# Editing a minibinder against NEURL4

The target was human Neuralized-like protein 4 (NEURL4).

Target sequence: TLEFLENHGKNILLSNGNRTATRVASYNQGIVVINQPLVPQLLVQVRIDFLNRQWTSSLVLGVITCAPERLNFPASACALKRAAWLLRGRGVFHNGLKICEKFGPNLDTCPEGTILGLRLDSSGGLHLHVNGVDQGVAVPDVPQPCHALVDLYGQCEQVTIVNP

Starting minibinder: SKEDLAKKLIELYKKALELVEKGASEEEIRKLLEEVVKIAEDLNDEYLIDFAKLALEEFEDGDLDLLRYYIELALEYAEELLE

Structure prediction before any mutation:
């Protein structure tokens, strides 16, 4: 069963059988990781449950390639350097660099109720799904094993893992 | 104004990179990076604040390569805000 891993950002409270993550303070310290690595047949989906529009930026999605169980998470996903490939706003980022200027929708404008999905294809490409629609390959060859990551950043205060 | 603050933040970041390349004193570089943090906080932009604090942290840890990375990321972001 897909759950958020017990090791998470300091401001996260897990509930609903560890399927719901809530950021209960500030705008950061909200990194959560899915407890199973991505494999080609696995679609990990989260629903945006609650947004606080006082912040200007919103959640970050991505994958992390180092073992997440004992990782000391930084305040934000952007500090994960070479361990992560991140979807932020409209861009794709790795190791602090924007590797794709514009991919998919702007995550900063996704409303409550949006379902965001991540999966690997058979070639190791990372796909983003938005409300069930495949947006294509965001990252062409992600090292495996990797785990799906959500940073409940800025506006994003709650997400829930949902079944495909 | 927010535009004036963003332009100053960009100017200070560029000066910090120049000082790093010249091997300027740590105190001079630290003061610049601390000023950038204050400007980022005055702009109240989460990413500018995060990048500024990460840059200062990596500078204090002695990791100049990561310092350069966070400064360059912050510059790209700040210039997009002015567009």
């Amino acid at each position: 069963t897909l759950e958020f891993l017990e090791n998470h950002g300091k401001n996260i409270l897990l509930s609903n059988g560890n399927r719901t993550a809530t950021r209960v303070a500030s705008y950061n310290q909200g990194i959560v990781v899915i407890n199973q690595p991505l494999v080609p047949q696995l679609l990990v989906q989260v629903r945006i449950d609650f947004l606080n529009r006082q912040w200007t930026s919103s959640l970050v999605l991505g994958v992390i390639t180092c073992a997440p169980e004992r990782l000391n998470f930084p305040a934000s996903a952007c500090a994960l350097k070479r361990a992560a490939w991140l979807l932020r706003g409209r861009g794709v980022f790795h190791n602090g660099l924007k590797i794709c200027e514009k991919f998919g929708p702007n995550l900063d404008t996704c409303p409550e109720g949006t379902i965001l999905g991540l999966r690997l294809d058979s070639s190791g490409g990372l796909h983003l799904h938005v409300n069930g629609v495949d947006q294509g390959v965001a990252v062409p060859d992600v090292p495996q094993p990797c785990h799906a990551l959500v940073d409940l950043y800025g506006q994003c205060e709650q997400v829930t893992i949902v079944n495909p | 104004s927010k535009e004036d603050l963003a332009k100053k933040l960009i100017e200070l970041y560029k000066k910090a990179l120049e000082l790093v390349e010249k091997g300027a004193s740590e105190e001079e570089i630290r003061k610049l990076l601390e000023e950038v943090v204050k400007i980022a906080e005055d702009l109240n932009d989460e990413y500018l604040i995060d990048f500024a604090k990460l840059a200062l942290e990596e500078f204090e840890d002695g990791d100049l390569d990561l310092l350069r990375y966070y400064i360059e990321l912050a510059l790209e972001y700040a210039e997009e805000l002015l567009e």

Binding was never measured; all structures and outcomes here are computed predictions.

## Trial 1: F51Y

Once F51Y was introduced, the binder was predicted to bind just as poorly as the starting design. The edit added a hydroxyl to an aromatic ring on helix 3, but neither version could be placed reliably on the target, so there were no contacts to compare. The starting design remained the running best.

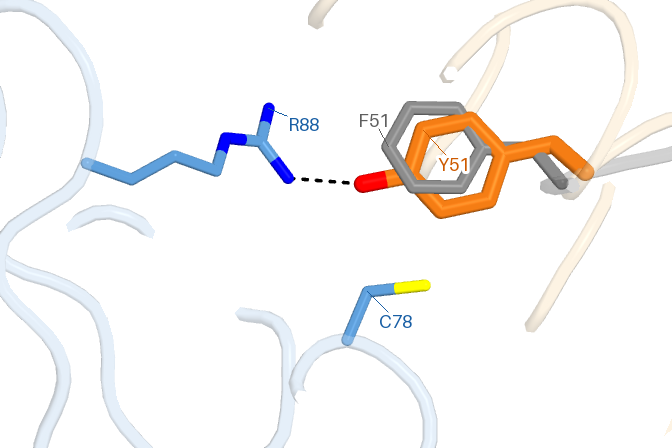
F51Y with target Cys78 and Arg88, showing the old side chain in gray, the new one in orange and target residues in blue. Throughout, dashed lines are the polar contacts of just the one model drawn; some don't hold up in repeat predictions, and the text doesn't count them.

## Trial 2: E46L/F51Y/Y77W

E46L/F51Y/Y77W came out as a large gain in predicted affinity, and the binder now had a defined pose. On helix 3, Leu46 nestled against target Tyr27, Trp55 and Tyr153, while its backbone hydrogen-bonded to target Thr56 and Tyr153. Binder Tyr51 lay against target Cys78 and hydrogen-bonded to target Arg88, which Trp77 on helix 4 only grazed.

An aromatic patch should suit leucine better than glutamate, whose charge is costly to bury. Still, Leu46 was not tested alone, and Tyr51, insufficient by itself, may have helped in combination. All three edits were carried forward.

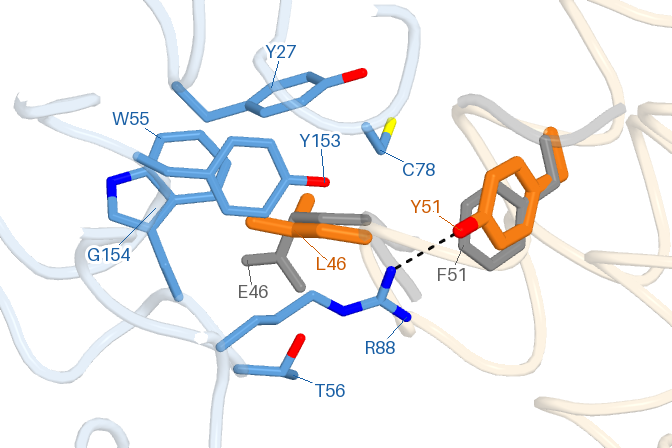
E46L and F51Y with target Tyr27, Trp55, Thr56, Cys78, Arg88 and Tyr153.

## Trial 3: L73E

The predicted outcome of L73E was no real change in binding. On helix 4, Leu73 had skimmed target Gly96 and Leu97, and glutamate added only faint contact with target Phe93 and Lys98. Neither side chain was closely engaged, which probably explains why a charge was tolerated. The edit was not kept.

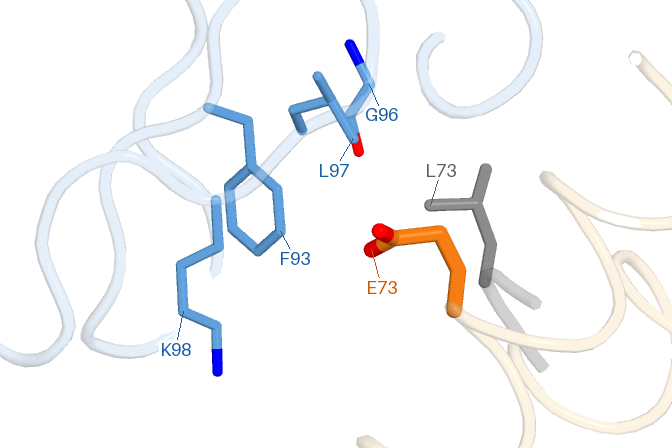
L73E with target Phe93, Gly96, Leu97 and Lys98.

## Trial 4: V20L/D61R/E72K

With V20L/D61R/E72K in place, the modelled binder was neither tighter nor weaker than the running best. These positions, on helices 1, 3 and 4 respectively, had no lasting contact with the target before or after. Some contacts shifted elsewhere, including a new hydrogen bond from binder Tyr47 to target Arg88, without net benefit. The running best stood.

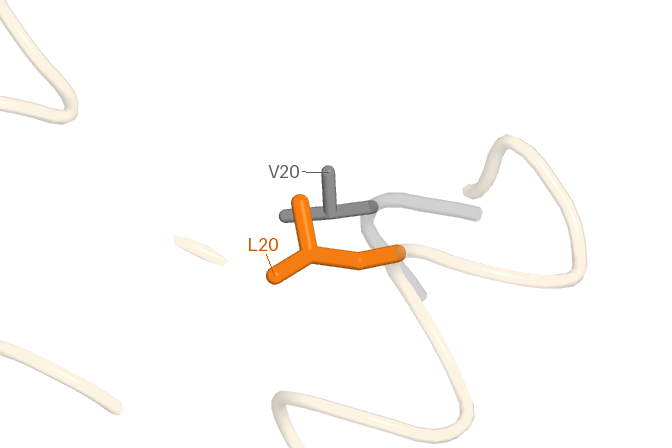
V20L, with no target residue near enough to draw.

## Trial 5: E41K/N44G

E41K/N44G registered as a probable loss of predicted affinity. Position 41 on helix 2 stayed clear of the target with either charge. In the following loop, Asn44 had brushed target Gln54 and Thr56, whereas glycine reached only Thr56. Binder Leu46 also lost its backbone hydrogen bond to target Thr56, a plausible cost that could not be assigned to either edit. The pair was dropped.

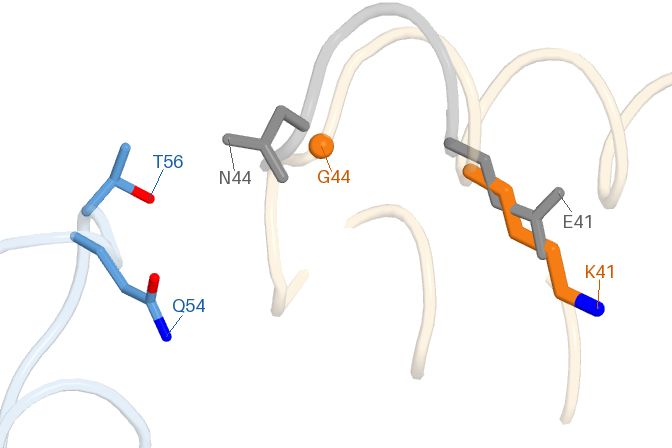
N44G and E41K with target Gln54 and Thr56.

## Trial 6: L66D/E72K/E76L

The outcome of L66D/E72K/E76L, all on helix 4, was a slight gain in predicted binding. Binder Leu66 had rested against target Lys81, and aspartate turned that contact into a salt bridge. Replacing binder Glu76 removed a negative charge close to target Glu101, and the new Leu76 and Lys72 both lightly touched target Leu97.

Better charge matching is a reasonable explanation, although binder Tyr70 and Leu73 also gained packing, against target Ala79 and Leu97 respectively. The three edits entered the running best together.

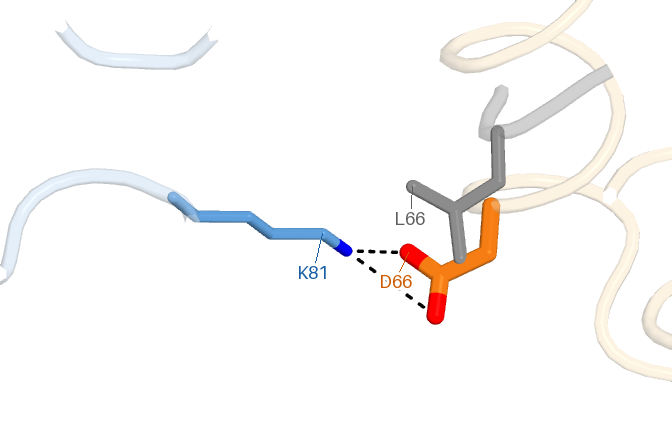
L66D with target Lys81.

## Trial 7: N44H/D45N/D50I

Once N44H/D45N/D50I was introduced, the design became a far weaker binder in the prediction and lost its defined pose. Previously, Asp50 on helix 3 had hydrogen-bonded to target Tyr27, Ser76 and Tyr153. In the binder loop, the Asn44 backbone had hydrogen-bonded to target Thr56, which Asp45 just reached.

An isoleucine side chain cannot accept hydrogen bonds, so losing Asp50 is the obvious suspect, but the loop edits may have contributed. None was retained.

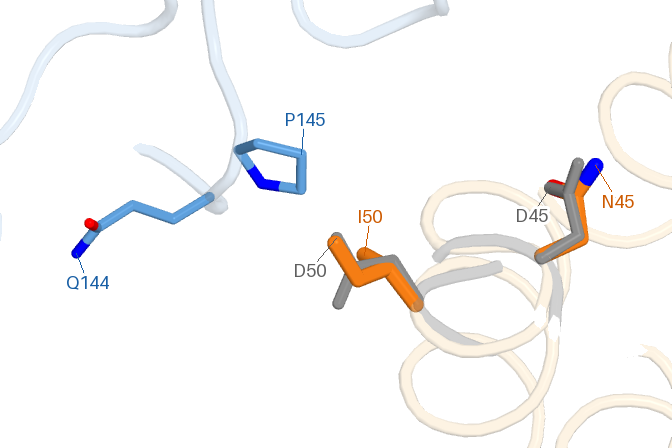
D50I and D45N, with the old binder superposed on the new pose, beside target Gln144 and Pro145.

## Trial 8: D42E/N44G/D61R/L76M

For D42E/N44G/D61R/L76M, the prediction pointed to a slight affinity gain. The contacts did not explain it. Binder positions 42 and 61, on helices 2 and 3, remained off the interface, and Met76 gave up leucine's light contact with target Leu97. Binder Gly44 merely grazed target Thr56, where asparagine had made a backbone hydrogen bond.

N44G had also featured in the probable loss of trial 5, so glycine could not be called helpful in itself. All four edits were carried forward.

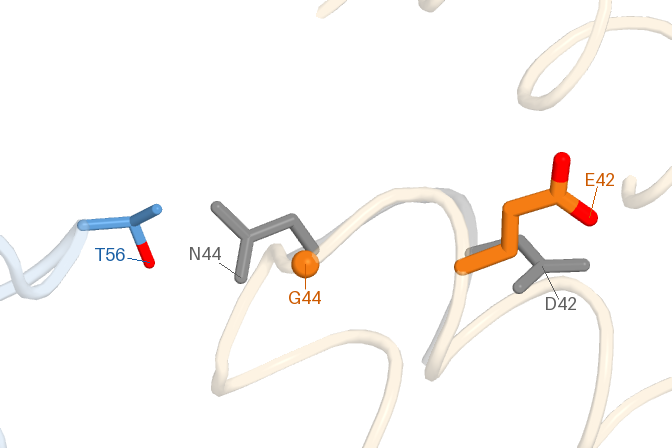
N44G and D42E with target Thr56.

## Trial 9: L43T/W77Y

The computed result of L43T/W77Y was essentially unchanged binding. Position 43 on helix 2 made no persistent target contact either way, and binder Tyr77 skimmed target Ser57 and Arg88 just as tryptophan had. The larger ring therefore seemed dispensable at so marginal a contact. The running best was left as it was.

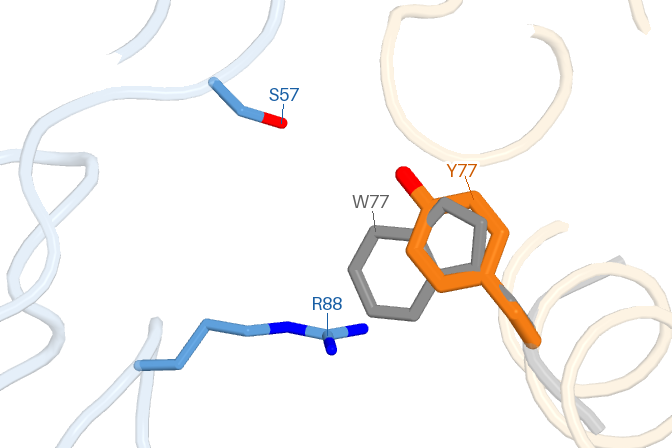
W77Y with target Ser57 and Arg88.

## Trial 10: D45Q

With D45Q introduced, the binder was predicted to be weaker. Both residues made only glancing contact with target Thr56, so the interface offered no explanation. Binder Asp45 sat just before helix 3, where aspartate often caps a helix and glutamine does so poorly. It may thus have steadied the neighbouring Leu46, though that is conjecture. Asp45 stayed.

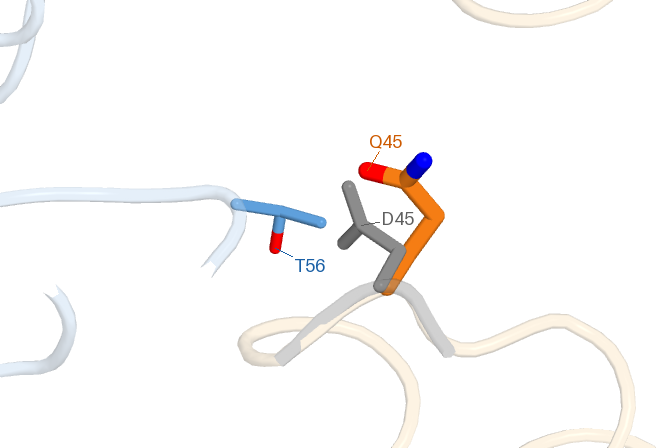
D45Q with target Thr56.

## Trial 11: E79K

E79K read as roughly neutral for predicted affinity. Neither residue at this helix 4 position engaged the target consistently. A close approach between the like charges of binder Glu80 and target Glu101 disappeared, but brought no evident benefit, and the edit was set aside.

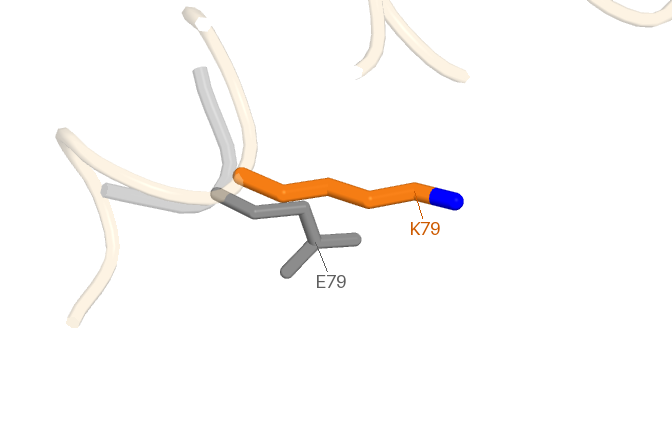
E79K, with no target residue within drawing range.

## Trial 12: L43T/L73M

The outcome of L43T/L73M was a gain in predicted binding. Whereas binder Leu73 had only brushed target Gly96 and Leu97, Met73 packed against target Phe93. Binder Thr43 stayed away from the target, and binder Tyr70 gained contact with target Lys81.

Methionine's long, flexible side chain suits aromatic faces, and it plausibly supplied packing on Phe93 that neither leucine nor the glutamate of trial 3 had achieved. L43T had been part of a neutral pair in trial 9, making L73M the likelier contributor, though it was not isolated. Both edits joined the running best.

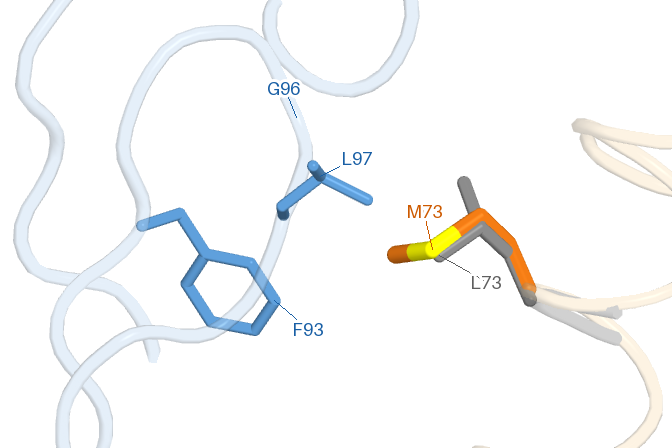
L73M with target Phe93, Gly96 and Leu97.

## Trial 13: D50W

Once D50W was made, predicted binding became far weaker, and the binder could no longer be placed with confidence. Its Asp50 had hydrogen-bonded to target Tyr27, Ser76 and Tyr153, and a bulky indole presumably could neither fit that site nor satisfy its hydroxyls. This single edit supported the suspicion from trial 7 that the small carboxylate mattered. Asp50 was retained.

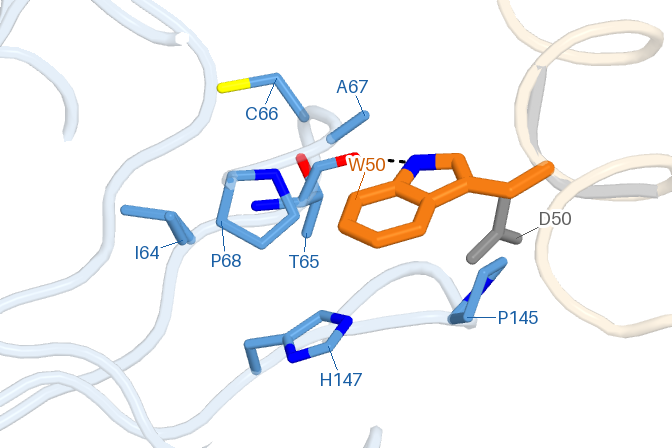
D50W, with the old binder superposed on the new pose, beside target Ile64 to Pro68, Pro145 and His147.

## Trial 14: D66E

For D66E, the prediction indicated little effect on affinity. Binder Glu66 preserved the salt bridge that aspartate had made with target Lys81, suggesting that the flexible lysine could accommodate either length of acid. The edit was not adopted.

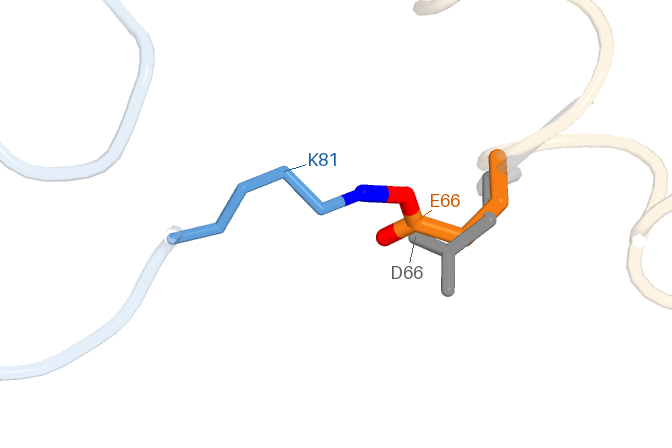
D66E with target Lys81.

## The final design and what the target favors

The best design overall came from trial 12, with far better predicted binding than the start and a confidently modelled interface. It carried D42E/L43T/N44G/E46L/F51Y/D61R/L66D/E72K/L73M/E76M/Y77W.

Final sequence: SKEDLAKKLIELYKKALELVEKGASEEEIRKLLEEVVKIAEETGDLYLIDYAKLALEEFERGDLDDLRYYIKMALMWAEELLE

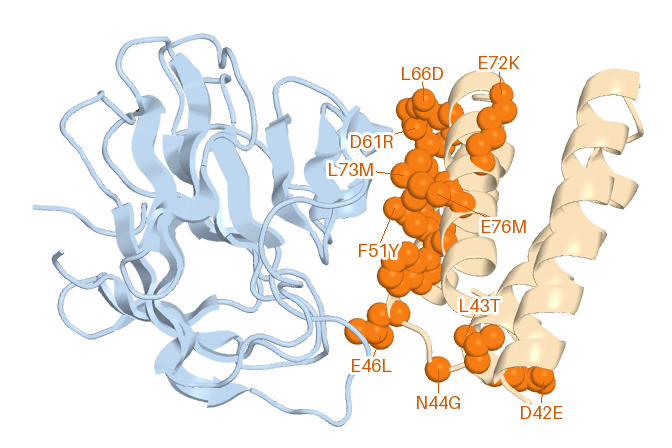
The whole final complex, with the target in pale blue, the binder in pale orange and side chains that differ from the start as orange spheres.

On binder helix 3, the predictions favored leucine at 46 against target Tyr27, Trp55 and Tyr153, and aspartate at 50 among the hydroxyls of target Tyr27, Ser76 and Tyr153. Binder Tyr47 and Tyr51 engaged target Cys78 and Arg88, and binder Leu54 covered target Ala79, although positions 47 and 54 were never varied.

On helix 4, they favored either acid at 66 opposite target Lys81, and methionine at 73 against target Phe93. In the final model, binder Tyr69 and Tyr70 also leaned on target Lys81, binder Met76 lay against target Phe93 and Lys98, and binder Glu80 formed a salt bridge with that same Lys98.

Edits confined to positions off the interface offered little. The predictions argued against glutamine in place of binder Asp45 and, most strongly, against a bulky hydrophobic residue in place of binder Asp50.